# An antibody Fv against a Halocatena DUF7344 protein

A glutamine on one helix of the target, the DUF7344 domain-containing protein from Halocatena, met both CDR-H1 and CDR-H3 of the starting antibody Fv. Its amide side chain can both donate and accept hydrogen bonds. Whatever is said here about structure or binding came from computation, with no experimental measurement behind it.

Target sequence: MTGELTIHTESLRSLPDDTAVFESIINFRRRTMIRYMGQLPPDAAVETSELARVCAAVEQDLPLHKVNHQTYRHAYQAVRQRDIPHLADENVLKRHDRDTITRGKAFPVFIELLGAMDGQLD

Starting Fv: VH: EVQLQESGPGLVKPSQSLSLTCTVTGYSITGWFAWNWLRQLPGNKLEWMGYITYDGGTDYNPSLKRRISITRDTSKNQFFLQLNSVTTEDTATYYCARGAVAGGGRLDYWGQGTSVTVSS VL: DIQMTQTTSSLSASLGDRVTISCRASQDIYNYLNWYQQKPDGTVKLLIYYASRLYSGVPSRFSGSGSGTDYSLTISNLDQDDIATYFCQQGLSTPFTFGGGTKLEIK

Predicted complex (target, then binder):
Amino acid sequence: MTGELTIHTESLRSLPDDTAVFESIINFRRRTMIRYMGQLPPDAAVETSELARVCAAVEQDLPLHKVNHQTYRHAYQAVRQRDIPHLADENVLKRHDRDTITRGKAFPVFIELLGAMDGQLD
Amino acid sequence: EVQLQESGPGLVKPSQSLSLTCTVTGYSITGWFAWNWLRQLPGNKLEWMGYITYDGGTDYNPSLKRRISITRDTSKNQFFLQLNSVTTEDTATYYCARGAVAGGGRLDYWGQGTSVTVSS
Amino acid sequence: DIQMTQTTSSLSASLGDRVTISCRASQDIYNYLNWYQQKPDGTVKLLIYYASRLYSGVPSRFSGSGSGTDYSLTISNLDQDDIATYFCQQGLSTPFTFGGGTKLEIK
């Protein structure tokens, strides 16, 4: 393991267990959702449908307007039924009602972790 | 806070190449954004020229194809514009801007702009 | 390419007024419409994205509306600081394209 991936364990002790953290950052849709929320203002609220369309577009390497109905619907089911509940349980995102999503308390730590991963792609 | 700053020569002779640098502070250009070049031609005509994404991918305005190249140096947190074979019609104010990935083309931070004149 | 048209190139209004700036796309852009303010010194700021979402730090007297091919920016309670040129821009597909701008002056 390179030294660039060594993270101070005390700064991570407020996170859920290692398995839950790992499942958040290796999942392509969950990474995409975290990154997308990170490029919006900190207090922005988005709809589940918005996250689903973004995930579908990024996964298929398509412009947003070329995401077809079936691809969107499959992404929407996964995002709503699995990814949002997982990220909410980890306090990465926060649900306010059925479809409104904001950043959760753990969001800054997760976005920092993804930023470190992106730096290694150079 | 994120800041972008354009730099480069203000005067270029016709048929030569225009080279500009955008220096980014407060955010890594390897972060999940697209890094754009734009220009404002006479008559308030804003033109999107192209971008380079966080992972090095590029997309260019077809109107500038074969003349434009956008590159980056991630160690200096800079990205570059090269426009070849310029004419007086390339006289403009040039801007760099940060754009959202999959975010509807929004450009949330802009440089101050740099004036470039193409003249003998 | 998607053409963006701002038919009003110049607009004069009084302090405290409400003004509306129109923008039309040559095809449906599905609310992928952004608004920018360019001050006389050339500085540019994002005001509105996705047709109606207010960007961080932008006063609430700015609002965006519209859908399909027709969009507008409304500025309420005009302030001296609002002297600028306003541009719409479609972000549906590259090349991203801009309207011709609407210059706002306070009389």

Numbering is sequential along each chain, and residues without a heavy-chain or light-chain label belong to the target. The glutamine was Gln39. Heavy-chain Trp32 and Phe33 lay against it, and the backbone of heavy-chain Val101 hydrogen-bonded to it. The light chain covered Leu40, Pro41, Leu64 and His65, and light-chain Arg53 formed a salt bridge with Glu50. Each design was built on the best one so far, called the template, and compared with it.

## The heavy chain at Gln39

The change heavy-chain Ala100→Thr decreased predicted affinity. In CDR-H3, the alanine had only grazed Gln39, whereas the larger, branched threonine rested against it. Light-chain Tyr49 lost its contact with Leu40, however, so the local gain may have been paid for elsewhere. The starting Fv remained the template.

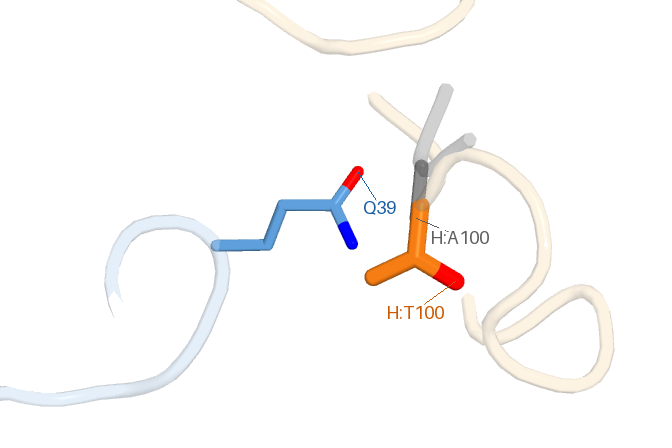
Heavy-chain Ala100→Thr beside Gln39, with the old side chain in gray, the new one in orange and target residues in blue. Dashes in these pictures mark polar contacts in a single prediction; a bond that most other predictions lack is treated as absent in the text.

Heavy-chain Trp32→Glu made the Fv far less likely to bind, by the model. The CDR-H1 tryptophan had spread across Arg35, Tyr36, Gln39 and Val58; with glutamate, the model could not place the antibody reliably. A small charged group was probably a poor substitute for a broad ring, even with an arginine nearby. The change was dropped.

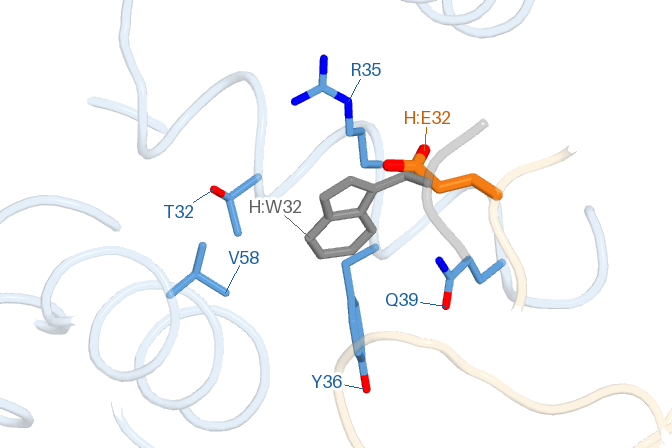
Heavy-chain Trp32→Glu, shown with Thr32, Arg35, Tyr36, Gln39 and Val58 of the target.

## The light chain at Leu64 and His65

Light-chain Leu92→Pro was predicted to be helpful. The CDR-L3 proline kept the leucine's contact with His65 and added a main-chain hydrogen bond with the backbone of Leu64. Light-chain Tyr30 now met His65, light-chain Tyr32 met target Arg53, and heavy-chain Arg72 formed a salt bridge with Asp122. Proline restricts the backbone and may have held the loop in a suitable shape. This design became the template.

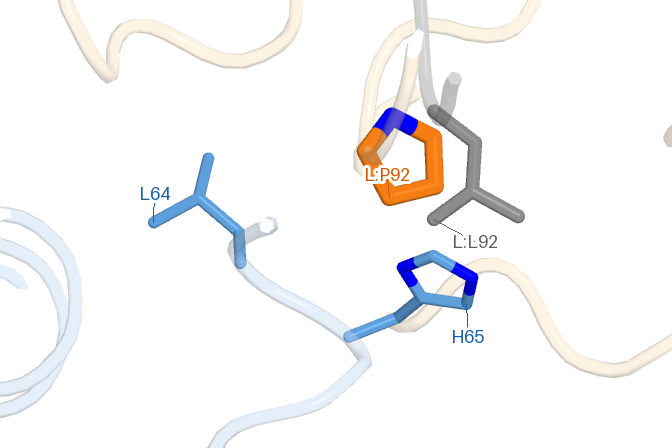
Light-chain Leu92→Pro next to Leu64 and His65.

Predicted affinity fell sharply with light-chain Tyr30→Asp. The CDR-L1 tyrosine had rested on His65, while the aspartate found no lasting partner. The new Leu64 hydrogen bond, the Asp122 salt bridge and the contact of light-chain Tyr32 with target Arg53 all disappeared too. The ring seemed to help seat the surrounding interface, and it was retained.

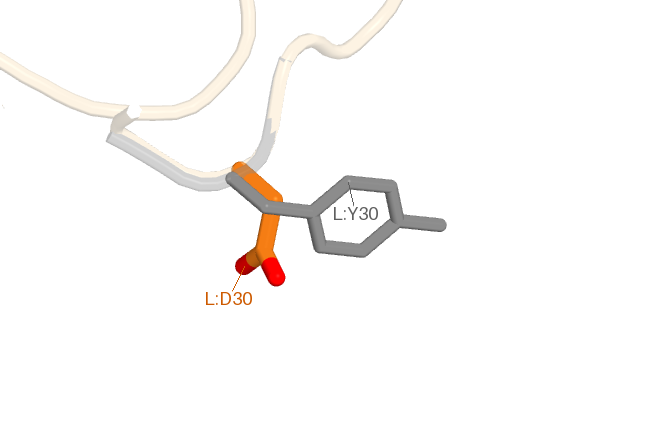
Light-chain Tyr30→Asp, with the old binder laid onto the new pose and no target residue near enough to draw.

## CDR-H2 and the CDR-H3 loop

Heavy-chain Asp55→Asn was predicted to be harmless, though no improvement. Neither side chain touched the target consistently from this CDR-H2 position, which probably explains why removing the charge mattered so little. The template was unchanged.

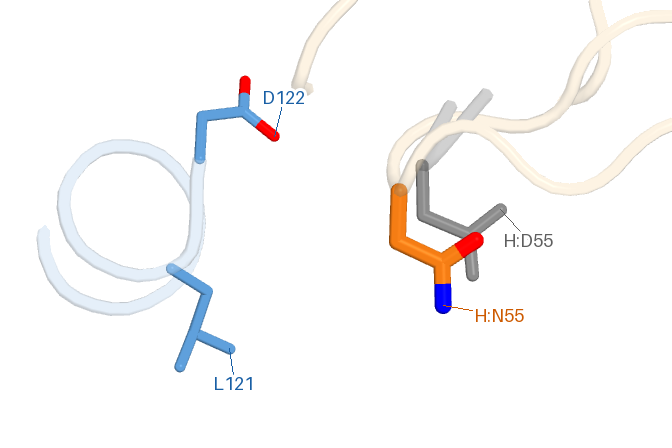
Heavy-chain Asp55→Asn, with Leu121 and Asp122 of the target.

With heavy-chain Arg106→Tyr, the Fv was about as likely to bind as before, by the model. The arginine had leaned on Leu40; the tyrosine covered Gln39, Leu40 and Pro41 and hydrogen-bonded to the Gln39 backbone. The pose shifted, bringing heavy-chain Trp32 to Ile111 and giving light-chain Tyr32 a hydrogen bond to Tyr36. Losses included the Asp122 salt bridge and the contact of light-chain Tyr49 with Leu40. The trade appeared even, and the arginine stayed.

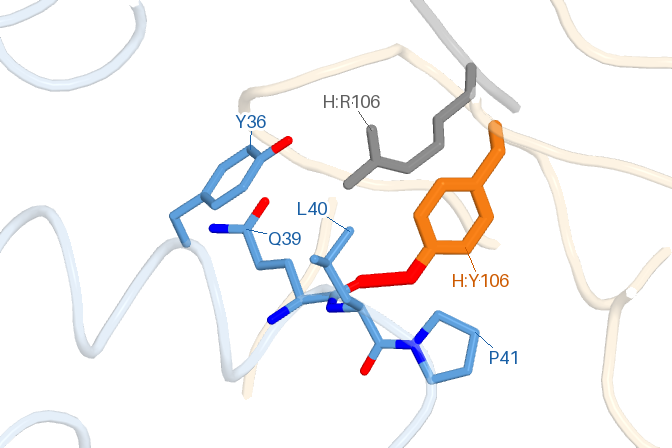
Heavy-chain Arg106→Tyr among Tyr36, Gln39, Leu40 and Pro41.

Combining heavy-chain Arg106→Phe with light-chain Pro92→Leu also left predicted affinity about level. Phenylalanine took over the contact with Leu40. The restored leucine touched His65 but lacked the backbone bond to Leu64, and light-chain Ser93 left Pro63. Phenylalanine may have offset the loss of proline, but the pair did not separate their effects. Neither change was kept.

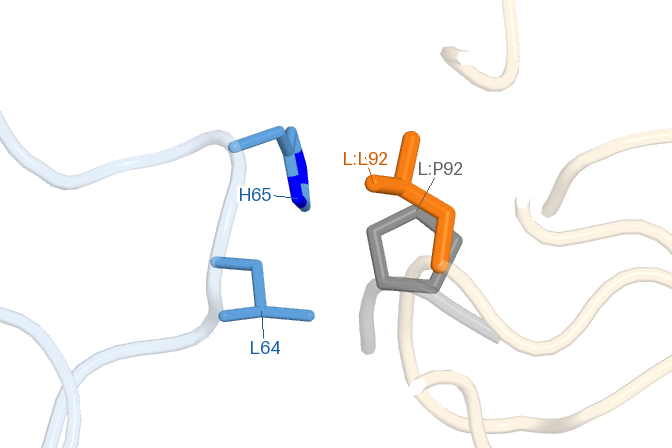
Light-chain Pro92→Leu beside Leu64 and His65.

Heavy-chain Gly104→Gln made little difference to predicted affinity. Glycine had just brushed Leu64, and the long glutamine reached Tyr36. Heavy-chain Arg106 traded Leu40 for a hydrogen bond to the Gln39 backbone, while light-chain Ile2 and Gln27 met His65. The Asp122 salt bridge and the contact of light-chain Tyr32 with target Arg53 were lost, perhaps cancelling those gains. The template stood.

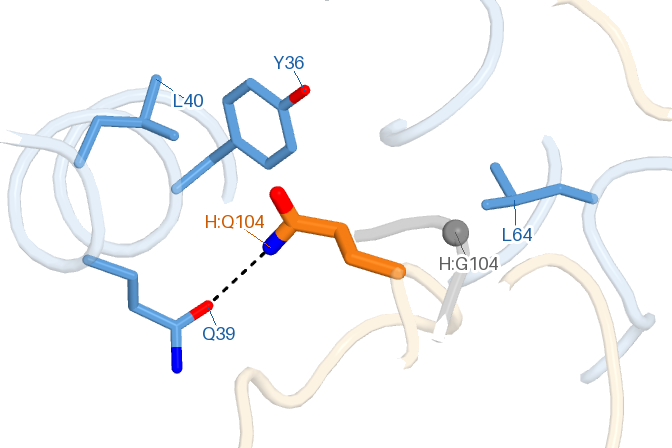
Heavy-chain Gly104→Gln, shown with Tyr36, Gln39, Leu40 and Leu64.

The shorter amide, heavy-chain Gly104→Asn, was predicted to be neutral and was not adopted. Asparagine only skimmed Tyr36, Gln39 and Leu64, with much the same rearrangements around it, although the Asp122 salt bridge survived. The position seemed to have room for a polar side chain without needing one.

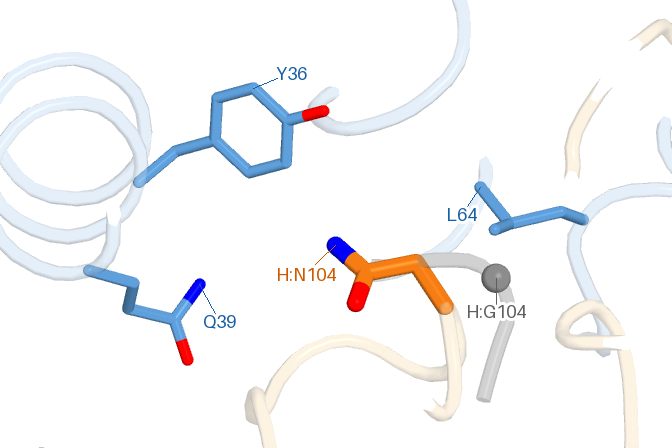
Heavy-chain Gly104→Asn near Tyr36, Gln39 and Leu64.

Heavy-chain Ala102→Leu increased predicted affinity. The alanine had made only glancing contact with Tyr36, Val54, Val58 and Leu64. Leucine settled against Arg35, Tyr36 and Val54, and its backbone hydrogen-bonded to Gln39, so the larger hydrophobic side chain probably filled underused space between the helices. Heavy-chain Arg106 bonded to the Gln39 backbone, light-chain Ile2 reached His65, and light-chain Tyr30 replaced light-chain Tyr32 against target Arg53. The Asp122 salt bridge and the contact of light-chain Ser56 with Pro41 were lost, yet this design became the template.

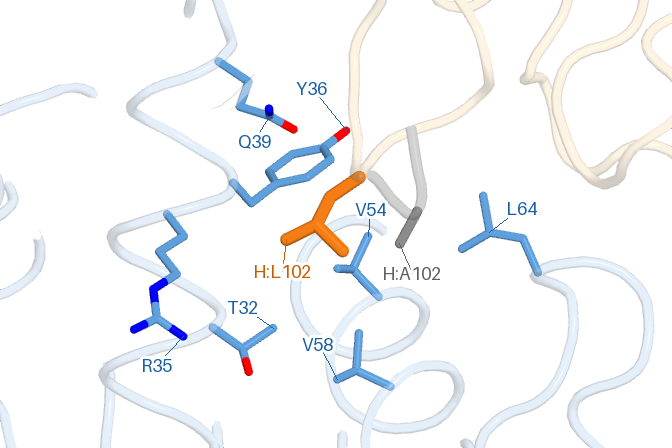
Heavy-chain Ala102→Leu amid target Thr32, Arg35, Tyr36, Gln39, Val54, Val58 and Leu64.

## The light-chain loops and CDR-H1

Together, heavy-chain Gly26→Met and light-chain Pro92→Ser were predicted to be very harmful. Heavy-chain position 26 had no stable target contact before or after. In this template the proline simply rested on His65; serine gave that up for a backbone bond with Leu64. Heavy-chain Trp32 left Gln39 and touched Ile111, Leu114 and Gly115. Either change could have altered a loop's shape, so neither could be blamed alone, and both were discarded.

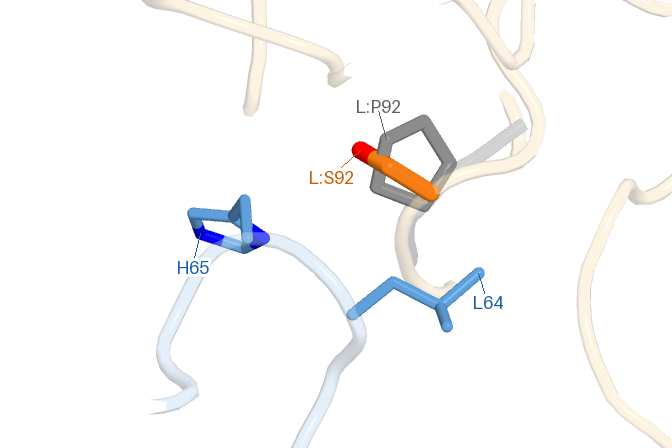
Light-chain Pro92→Ser next to Leu64 and His65.

Light-chain Tyr30→Trp left the Fv less likely to bind, by the model. Tryptophan touched target Arg53 and His65 just as tyrosine had, and light-chain Gln27 gained a hydrogen bond to His65. Heavy-chain Leu102 lost Tyr36, however. The bulkier ring may have disturbed the fit across the interface, and tyrosine stayed.

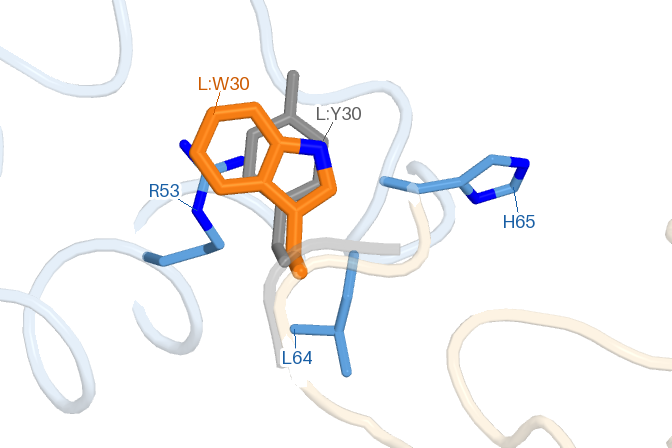
Light-chain Tyr30→Trp with target Arg53, Leu64 and His65.

Light-chain Tyr30→Asp, repeated on the newer template, again caused a large decrease in predicted affinity. This time aspartate formed a salt bridge with target Arg53, but it abandoned His65. Light-chain Tyr32 regained target Arg53, while heavy-chain Leu102 lost Tyr36 and light-chain Tyr49 lost Pro41. An exposed charge pair apparently could not replace the ring's packing, and the change was rejected.

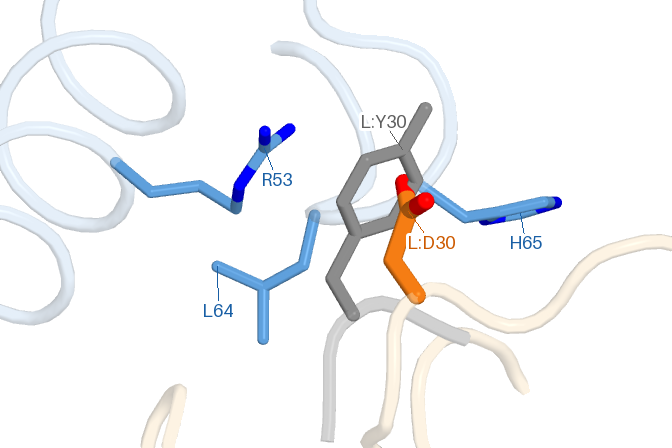
Light-chain Tyr30→Asp with target Arg53, Leu64 and His65.

In CDR-L2, light-chain Tyr50→Lys was predicted to be harmful. Tyrosine had lain against Glu50, which the flexible lysine scarcely reached despite its complementary charge. Heavy-chain Leu102 lost Tyr36, and both it and heavy-chain Arg106 lost their hydrogen bonds to Gln39. The ring may have helped support the neighboring CDR-H3 loop, and it was left in place.

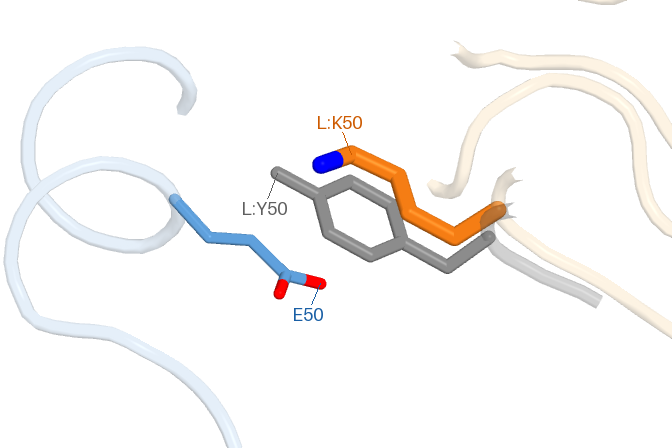
Light-chain Tyr50→Lys beside Glu50.

Predicted affinity rose when heavy-chain Trp32→Tyr and heavy-chain Ala100→Thr were made together. The tyrosine kept the tryptophan's packing on Arg35 and Gln39, though not its backbone hydrogen bond to Gln39. Threonine firmed up the alanine's faint contact with Gln39, and light-chain Tyr32 gained a hydrogen bond to Tyr36. Threonine alone had been unfavorable in the starting Fv, so the smaller ring or the intervening changes may have accommodated it. Neither change was isolated on this template, and both were kept.

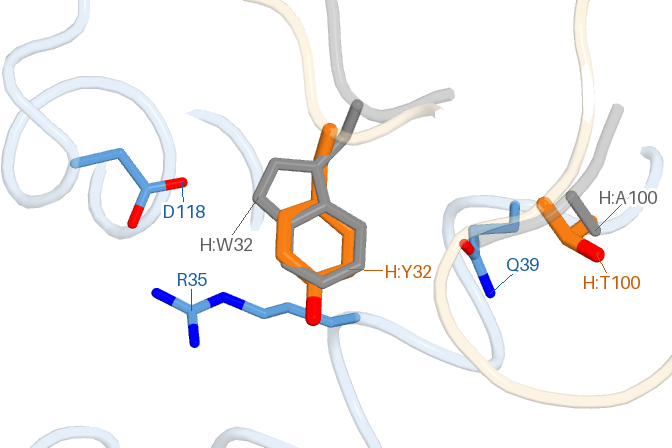
Heavy-chain Trp32→Tyr and Ala100→Thr, shown with Arg35, Gln39 and Asp118.

## The resulting interface

That last design was the best overall, with a confidently modelled interface and a far higher predicted likelihood of binding than the start. It carried heavy-chain Tyr32, Thr100 and Leu102 and light-chain Pro92.

Final Fv: VH: EVQLQESGPGLVKPSQSLSLTCTVTGYSITGYFAWNWLRQLPGNKLEWMGYITYDGGTDYNPSLKRRISITRDTSKNQFFLQLNSVTTEDTATYYCARGTVLGGGRLDYWGQGTSVTVSS VL: DIQMTQTTSSLSASLGDRVTISCRASQDIYNYLNWYQQKPDGTVKLLIYYASRLYSGVPSRFSGSGSGTDYSLTISNLDQDDIATYFCQQGPSTPFTFGGGTKLEIK

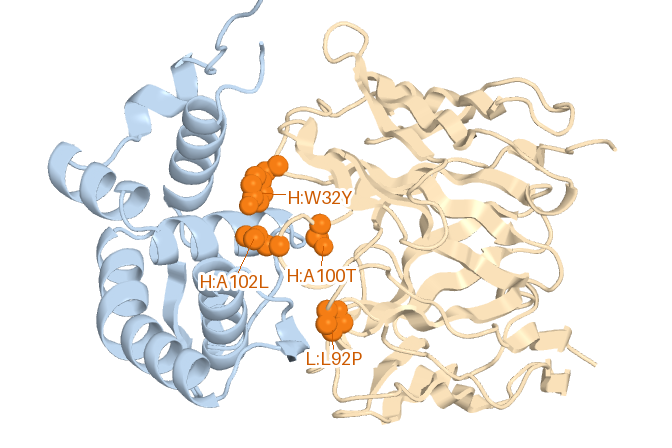
The final complex, with the target in pale blue, the binder in pale orange and side chains that differ from the start as orange spheres.

The predictions favored a heavy chain wrapped around Gln39, with aromatic rings at positions 32 and 33, a hydrophobic leucine at 102 against Arg35 and Tyr36, and hydrogen bonds from the CDR-H3 backbone. Threonine at heavy-chain 100 was favored only in combination, while heavy-chain 55, 104 and 106 tolerated the changes tried without gain.

On the light chain, they favored tyrosine at 30 against target Arg53 and His65, tyrosine at 50 against Glu50, and proline at 92 beside Leu64 and His65. Light-chain Arg53 supplied the salt bridge to Glu50, though it was never varied. The predictions argued against enlarging light-chain Tyr30 and, above all, against exchanging an interface aromatic for a charged side chain, even where an opposite charge lay close by on the target.